The target was a transposase from Acinetobacter, or possibly one domain of it. Transposases are enzymes that move segments of DNA.

Target sequence: MYREKLNPHSLTAQKQRQAIQTWYEPALRVLNELLAEAQQNLRQRRYNEANAAVPRHKFKEQLQRRFRIQWALINDIEKSLLNADKIEMMGGYIKPKAGEQ

The binder was a minibinder of 92 residues.

Starting sequence: MSLLKQIEKESKKFIKKLEKLGFKASFKVKEEDGVITLFFWVEELPNEPFLAVAIKDKKVHVVGEKPVENGKKMDKEVKKFIKELEKIVKSN

Structure prediction before any mutation:
Amino acid sequence: MYREKLNPHSLTAQKQRQAIQTWYEPALRVLNELLAEAQQNLRQRRYNEANAAVPRHKFKEQLQRRFRIQWALINDIEKSLLNADKIEMMGGYIKPKAGEQ
Amino acid sequence: MSLLKQIEKESKKFIKKLEKLGFKASFKVKEEDGVITLFFWVEELPNEPFLAVAIKDKKVHVVGEKPVENGKKMDKEVKKFIKELEKIVKSN
Repeated sequence: MYREKLNPHSLTAQKQRQAIQTWYEPALRVLNELLAEAQQNLRQRRYNEANAAVPRHKFKEQLQRRFRIQWALINDIEKSLLNADKIEMMGGYIKPKAGEQ
Repeated sequence: MSLLKQIEKESKKFIKKLEKLGFKASFKVKEEDGVITLFFWVEELPNEPFLAVAIKDKKVHVVGEKPVENGKKMDKEVKKFIKELEKIVKSN
């Protein structure tokens, strides 16, 4: 049942989540572009390109540069992507989940 | 000697070899959720690691590499280092 704690979370929190979710597709597009670069670098050195991952800070800087959005929003987008299981983190690196490439 | 200490020791040897080739390098080791991650920087490019390695399930994976100026000089040492890590991981 949808009644539990809806008043503090229902309207404002739902609007915020929906607004953040509009960034998923463009953010994943940026991440996949960066992943392709990492894959190319590994391929040129004859490493397994399937292992490629993207530095987390580089991803966030590209979001800031391309979309001119605040760092706080970028952090929310990244956190939301992680919670939605669309990216995975490995220390200071991230990569899109297989279904999002 | 623990797996993590053996990896740190080998990473220090690798850093010293890079210094003989003219690269001032540093590294960091991180262990999280059964994954050991190594990051290597050169002083000229402090904002992004030139080599990143993940160790998981007794396997060594190069997950990232960024070209550095004159970086071809270090290619053989990087390959040797990865092979030494693989030996260390297999022995533990």

The site on the target took in Asn41, Leu42, Arg45, Asn51 and Lys58 from helices, Met90 and Tyr93 from strands, and loop residues including Arg46, Tyr47, Ala53, Pro55 and Gly91. The starting binder laid its fourth strand along this surface, while its Glu48 formed a salt bridge with target Lys58, and its Glu65 and Asp75 did so with target Arg45.

Each variant carried one mutation in the parent sequence, meaning the best binder design up to that point. All structures and binding effects were computed, and it would take experiments to confirm them.

## Variant 1: position 63

With glutamine in place of Val63, the binder was predicted to hold the target more loosely than the parent sequence did. Val63, in the fourth strand, had shared a backbone hydrogen bond with target Ala53. The variant could not be placed reliably on the target, so its contacts were unknown. One possibility was that a polar amide suited the surroundings of target Met90 and Tyr93 poorly. Valine stayed.

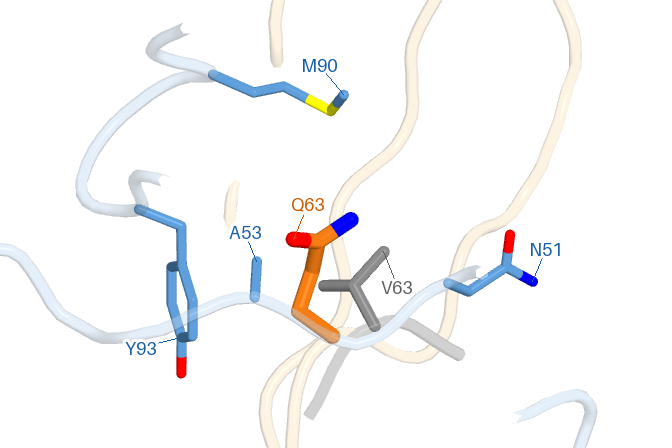
Glutamine in place of binder Val63 near target Asn51, Ala53, Met90 and Tyr93, with the old side chain gray, the new one orange and target residues blue. Each close-up shows one of several predicted models, with close polar atoms joined by dashes; the description keeps to bonds found in a majority of the models.

## Variant 2: position 79

Asparagine in place of Lys79 gave looser predicted binding. The lysine, in the second helix, had only grazed target Tyr47, yet the variant had no dependable bound arrangement. So light a contact did not explain the loss, and the mutation was dropped.

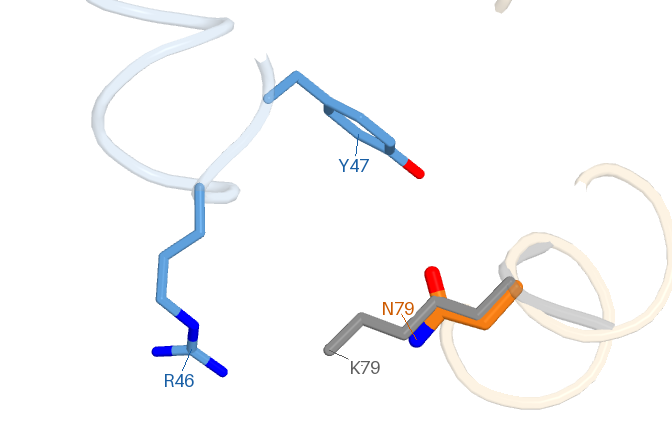
Asparagine in place of binder Lys79, overlaid on the parent's pose, with target Arg46 and Tyr47.

## Variant 3: position 71

With asparagine in place of Gly71, computed binding stayed put. The loop glycine had brushed target Arg45, whereas asparagine found no lasting partner. Binder Pro67 picked up packing against that arginine to no evident benefit, and glycine was kept.

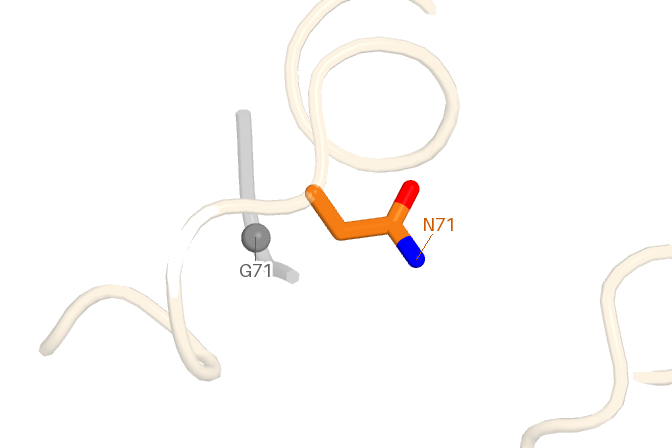
Asparagine in place of binder Gly71, with no target residue near enough to show.

## Variant 4: position 32

For glutamine in place of Glu32, the model expected binding to hold. Both versions of this first-strand residue only just reached target Gly91, which suggested that the charge mattered little in this parent. Glutamate remained.

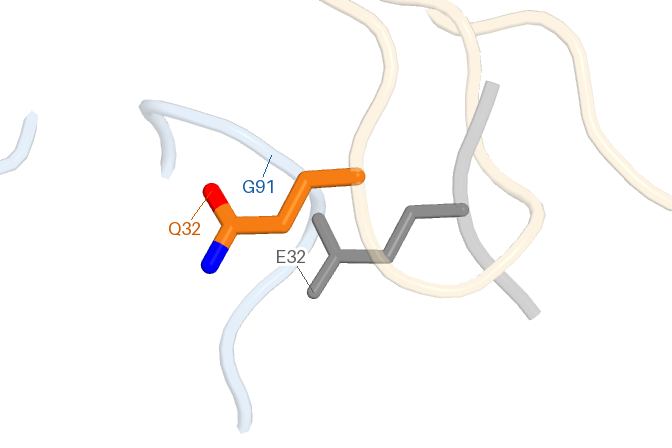
Glutamine in place of binder Glu32, beside target Gly91.

## Variant 5: position 41

With arginine in place of Trp41, the binder was predicted to grip about as tightly as the parent sequence. Neither side chain engaged the target steadily from this second-strand position, probably the reason such a change in chemistry was tolerated. Binder Lys66 came near the like charge of target Lys58 without an apparent penalty. Tryptophan was retained.

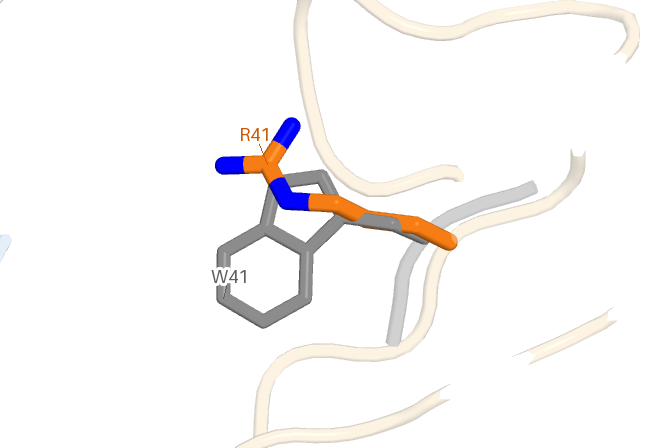
Arginine in place of binder Trp41, with no target residue within drawing range.

## Variant 6: position 30

Histidine in place of Lys30 gave modelled binding just like that of the parent sequence. The first-strand lysine had made no persistent contact, while the histidine rested on target Gly91. A new contact did not by itself make a better design, and lysine stayed.

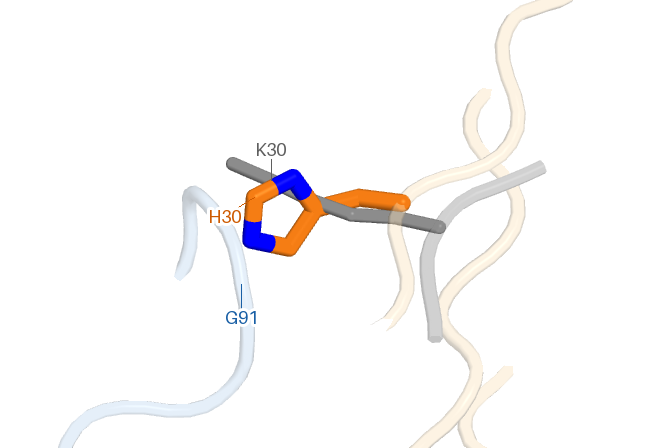
Histidine in place of binder Lys30, beside target Gly91.

## Variant 7: position 65

With alanine in place of Glu65, predicted binding went up. The fourth-strand glutamate had looked well employed, with a backbone hydrogen bond to target Asn41 and both packing and a salt bridge with target Arg45. Alanine instead sat against target Tyr47, and binder Lys79 gained a hydrogen bond to the backbone of target Arg45.

A carboxylate must shed water to enter an interface, and the salt bridge may not have repaid that cost so near target Leu42 and Tyr47. The Ala65 variant became the parent sequence.

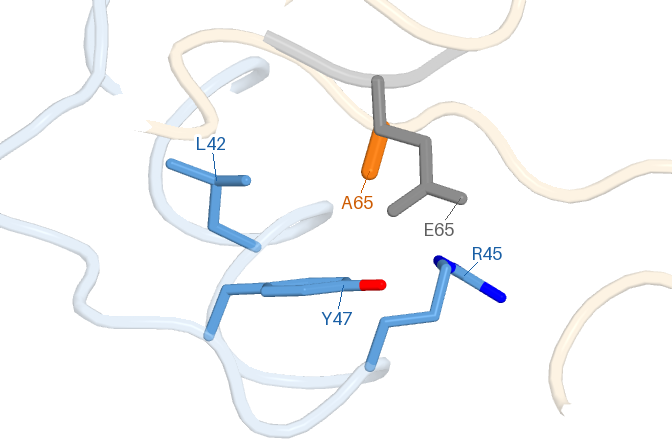
Alanine in place of binder Glu65, with target Leu42, Arg45 and Tyr47.

## Variant 8: position 61

For glutamate in place of His61, the model expected no real change in binding. Either residue leaned on target Asn51 from the fourth strand, so this contact did not seem to need a ring. Binder Pro49 also met target Tyr93, and binder Pro67 met target Asn41, without a net gain. Histidine was kept.

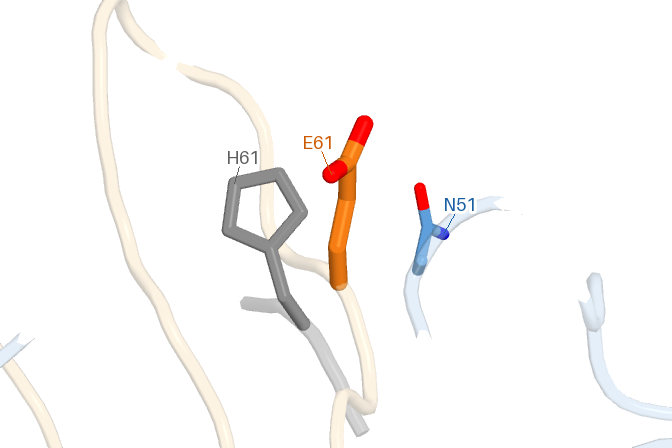
Glutamate in place of binder His61, beside target Asn51.

## Variant 9: position 47

With alanine in place of Asn47, the binder held on about as tightly as the parent sequence in the prediction. A glancing contact between this loop residue and target His57 disappeared, while binder Pro67 settled against target Asn41. The position appeared peripheral, and the mutation was not carried forward.

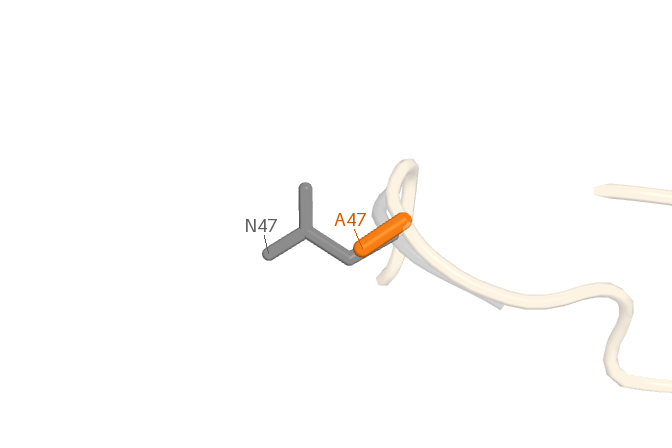
Alanine in place of binder Asn47, with no target residue close enough to appear.

## Variant 10: position 48

Glycine in place of Glu48 matched the parent sequence in computed binding. The loop glutamate's packing and salt bridge with target Lys58 vanished, as did the hydrogen bond from binder Lys79 to target Arg45. In exchange, binder Val63 packed against target Ala53 and binder Pro67 against target Asn41. Either these gains offset the losses or the salt bridge was worth little, as is common where water competes for the charges. Glutamate remained.

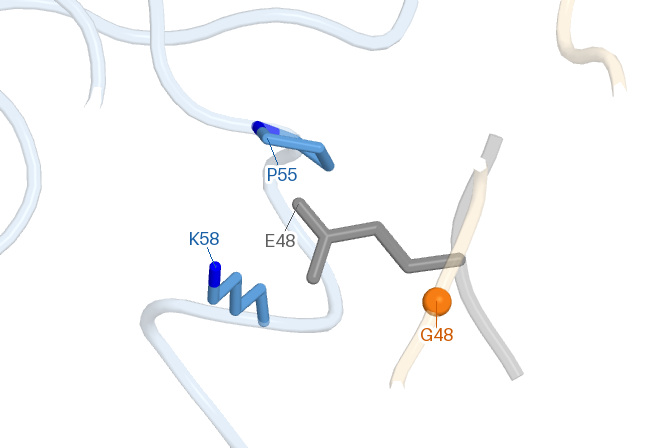
Glycine in place of binder Glu48, with target Pro55 and Lys58.

## Variant 11: position 75

With leucine in place of Asp75, modelled binding went down. In this parent the second-helix aspartate only skimmed target Arg45, as did the leucine. Binder Lys79 lost its hydrogen bond to that arginine's backbone, but the same loss had been tolerated in the previous variant. A likelier cause was the removal of a negative charge near the arginine, since charges attract even without close contact. Aspartate was kept.

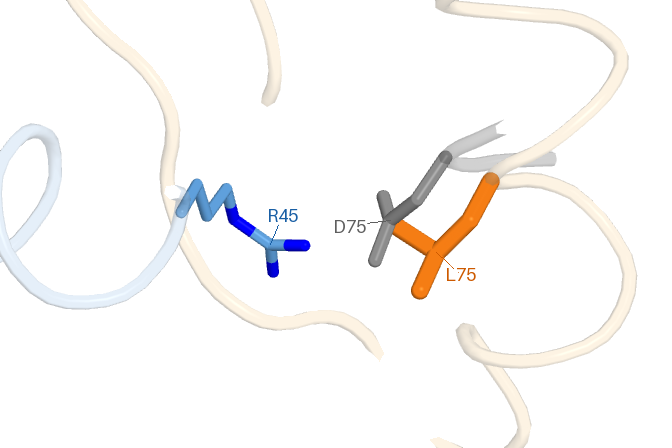
Leucine in place of binder Asp75, beside target Arg45.

## Variant 12: position 63

For isoleucine in place of Val63, the model expected binding to rise. Valine had made its backbone hydrogen bond with target Ala53 and, in this parent, lain against target Tyr93. Isoleucine preserved both and extended the packing to target Asn51 and Ala53.

Both side chains branch at the beta carbon, a shape that suits strands, and isoleucine's extra carbon plausibly filled spare room without upsetting the backbone pairing. Ile63 joined Ala65 in the parent sequence.

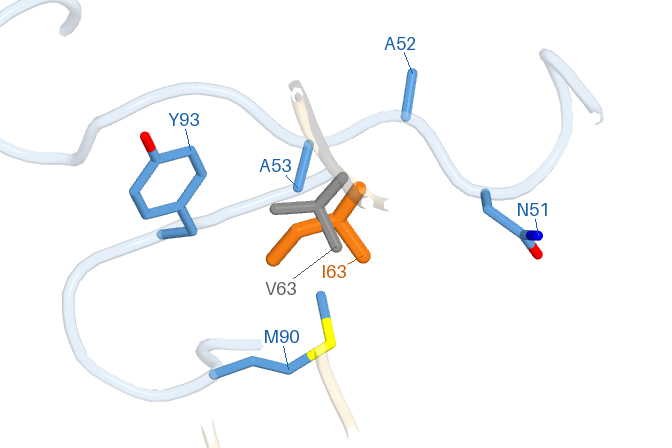
Isoleucine in place of binder Val63, among target Asn51, Ala52, Ala53, Met90 and Tyr93.

## Variant 13: position 37

With tyrosine in place of Thr37, the binder was predicted to hold the target far more tightly than the parent sequence did. From the second strand, threonine had scarcely reached target Met90 and Gly91, whereas tyrosine packed against both. Elsewhere, binder Glu32 gained a hydrogen bond to the backbone of target Gly91, and binder Val62 and Pro67 closed on target Leu42 and Asn41, respectively.

Methionine pairs well with aromatic rings, and glycine leaves its backbone open to a flat neighbor. The larger side chain probably spanned a gap and helped seat the rest of the interface. Tyr37 was carried forward.

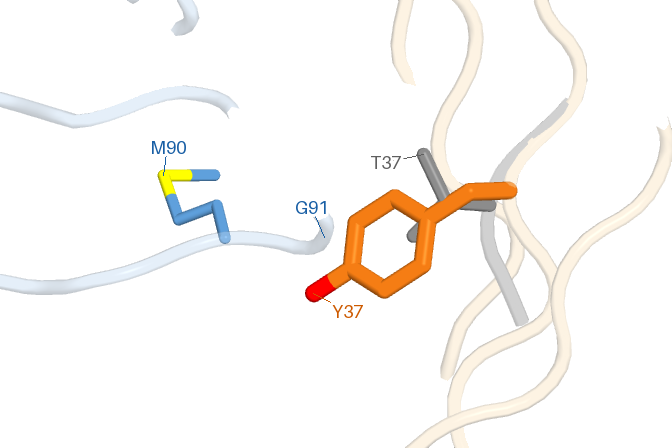
Tyrosine in place of binder Thr37, with target Met90 and Gly91.

## Variant 14: position 79

Tyrosine in place of Lys79 gave predicted binding much like that of the parent sequence. By now the lysine hydrogen-bonded to the backbones of target Arg45 and Arg46 and lay along target Tyr47. Tyrosine merely brushed that ring, and binder Ala65 lost its contact with it too. The contacts did not explain why these losses were tolerated when asparagine, in an earlier parent, had not been. Lysine stayed.

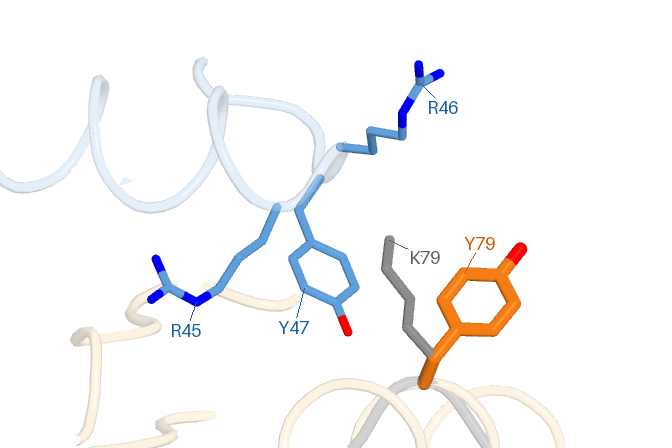
Tyrosine in place of binder Lys79, with target Arg45, Arg46 and Tyr47.

## Variant 15: position 65

With glutamine in place of Ala65, computed binding stayed level. Alanine's contact with target Tyr47 gave way to glutamine's with target Arg45, against which binder Pro67 no longer packed. Glutamine is close to glutamate in size but neutral, which suggested that the earlier gain here owed more to removing charge than to removing bulk, although the parents differed. Alanine was retained.

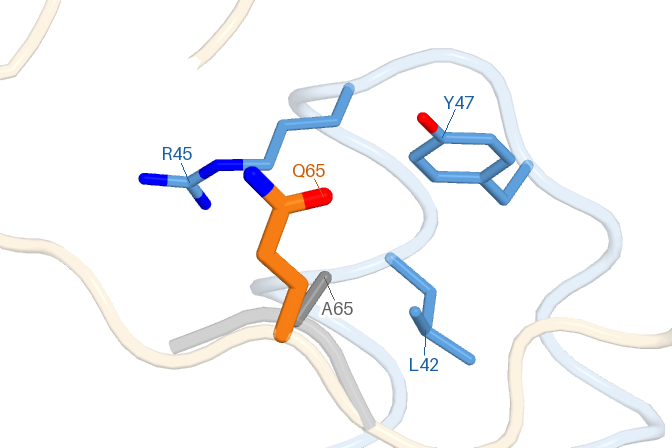
Glutamine in place of binder Ala65, with target Leu42, Arg45 and Tyr47.

## Variant 16: position 61

For glutamate in place of His61, now in a parent with Tyr37 and Ile63, the model again expected binding to hold. Both residues packed against target Asn51, so the intervening mutations seemed to have created no preference here. The parent sequence was unchanged.

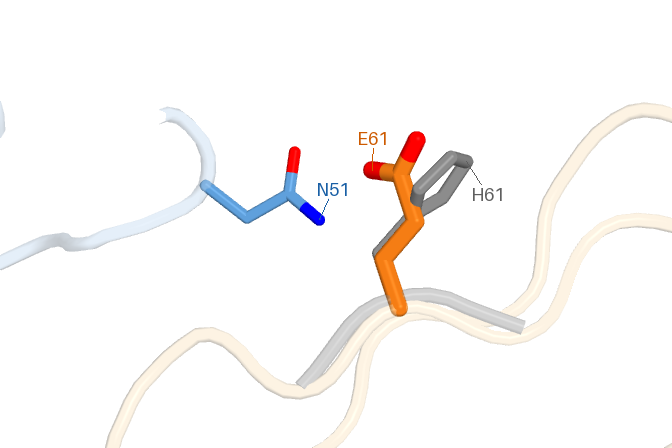
Glutamate in place of binder His61, next to target Asn51.

## Variant 17: position 61

With aspartate in place of His61, the binder's predicted hold was about as tight as before. The shorter acid still reached target Asn51, and binder Ile63 added a contact with target Met90. A ring and acids of either length had now fared alike, pointing to a permissive position. Histidine remained.

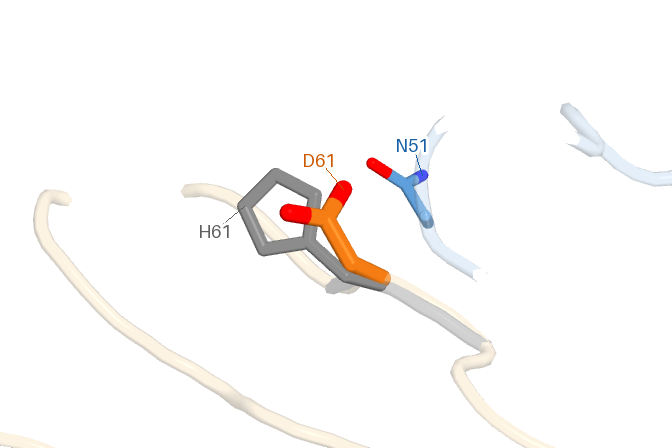
Aspartate in place of binder His61, next to target Asn51.

## Variant 18: position 52

Tryptophan in place of the binder's Ala52 gave far looser modelled binding. The third-strand alanine had sat against target Tyr93. Tryptophan touched both that residue and target Pro55, and binder Tyr37 also came against target Tyr93. However, packing was lost between binder Lys30 and target Gly91, binder Glu48 and target Pro55, and binder Pro49 and target Tyr93.

The bulky indole probably acted as a wedge where a methyl group had allowed a close fit, making its own contacts at the expense of others. Alanine was kept.

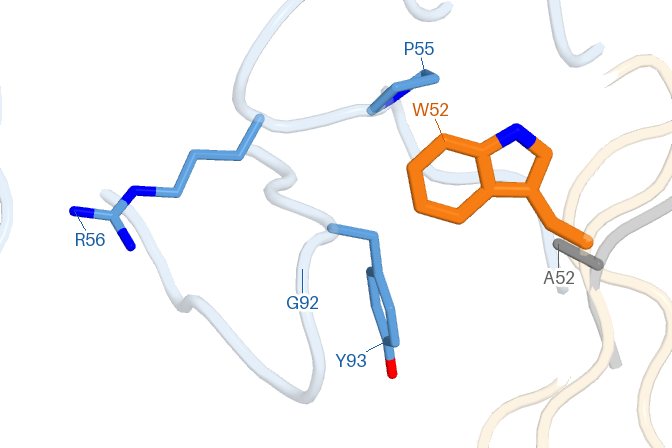
Tryptophan in place of binder Ala52, with target Pro55, Arg56, Gly92 and Tyr93.

## Variant 19: position 63

With histidine in place of Ile63, predicted binding fell sharply. Histidine kept the backbone pairing and packing with target Ala53, and added a hydrogen bond to the backbone of target Asn51 and a contact with target Met90. It gave up isoleucine's packing against target Asn51 and Tyr93, and binder His61 also came away from target Asn51.

Taken with the glutamine result, this suggested that the position needed a branched, nonpolar shape for which a new hydrogen bond was no substitute. Isoleucine stayed.

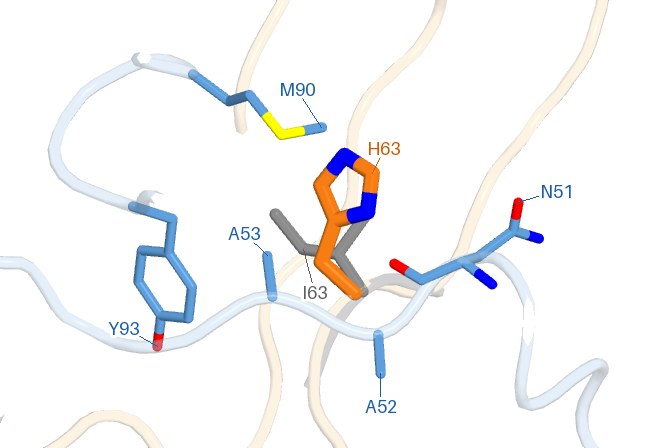
Histidine in place of binder Ile63, among target Asn51, Ala52, Ala53, Met90 and Tyr93.

## The resulting design

The best design overall had tyrosine in place of Thr37, isoleucine in place of Val63 and alanine in place of Glu65. Its predicted binding was far better than that of the start, and its interface was modelled with confidence.

Final sequence: MSLLKQIEKESKKFIKKLEKLGFKASFKVKEEDGVIYLFFWVEELPNEPFLAVAIKDKKVHVIGAKPVENGKKMDKEVKKFIKELEKIVKSN

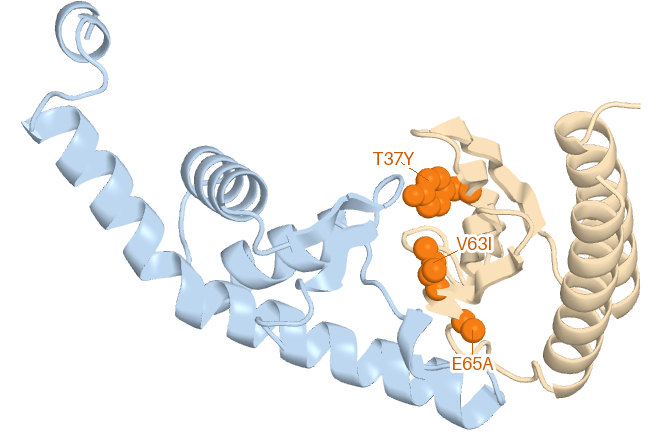
The whole final complex, with the target pale blue, the binder pale orange and the side chains that differ from the start as orange spheres.

The predictions favored a binder whose fourth strand paired with the backbone of target Ala53 and surrounded that pairing with well-fitted nonpolar groups. Binder position 63 did best with isoleucine, against target Asn51, Ala53 and Tyr93. Binder position 65 favored a neutral residue, alanine or glutamine, near target Arg45 and Tyr47. The largest gain came from an aromatic side chain, tyrosine, at binder position 37 over target Met90 and Gly91. A small residue at binder position 52, facing target Tyr93, and an acid at binder position 75, forming a salt bridge with target Arg45 in the final model, were both worth keeping. Binder Phe39 packed against target Tyr93 and binder Val62 against target Leu42 and Tyr47, though neither was varied.

Binder positions 30, 32, 41, 47, 48, 61 and 71 tolerated the substitutions tried, and position 79 accepted lysine or tyrosine. The choices to avoid in the binder, according to the predictions, were a bulky ring at 52, a polar side chain at 63, glutamate at 65, leucine in place of the acid at 75, and asparagine at 79.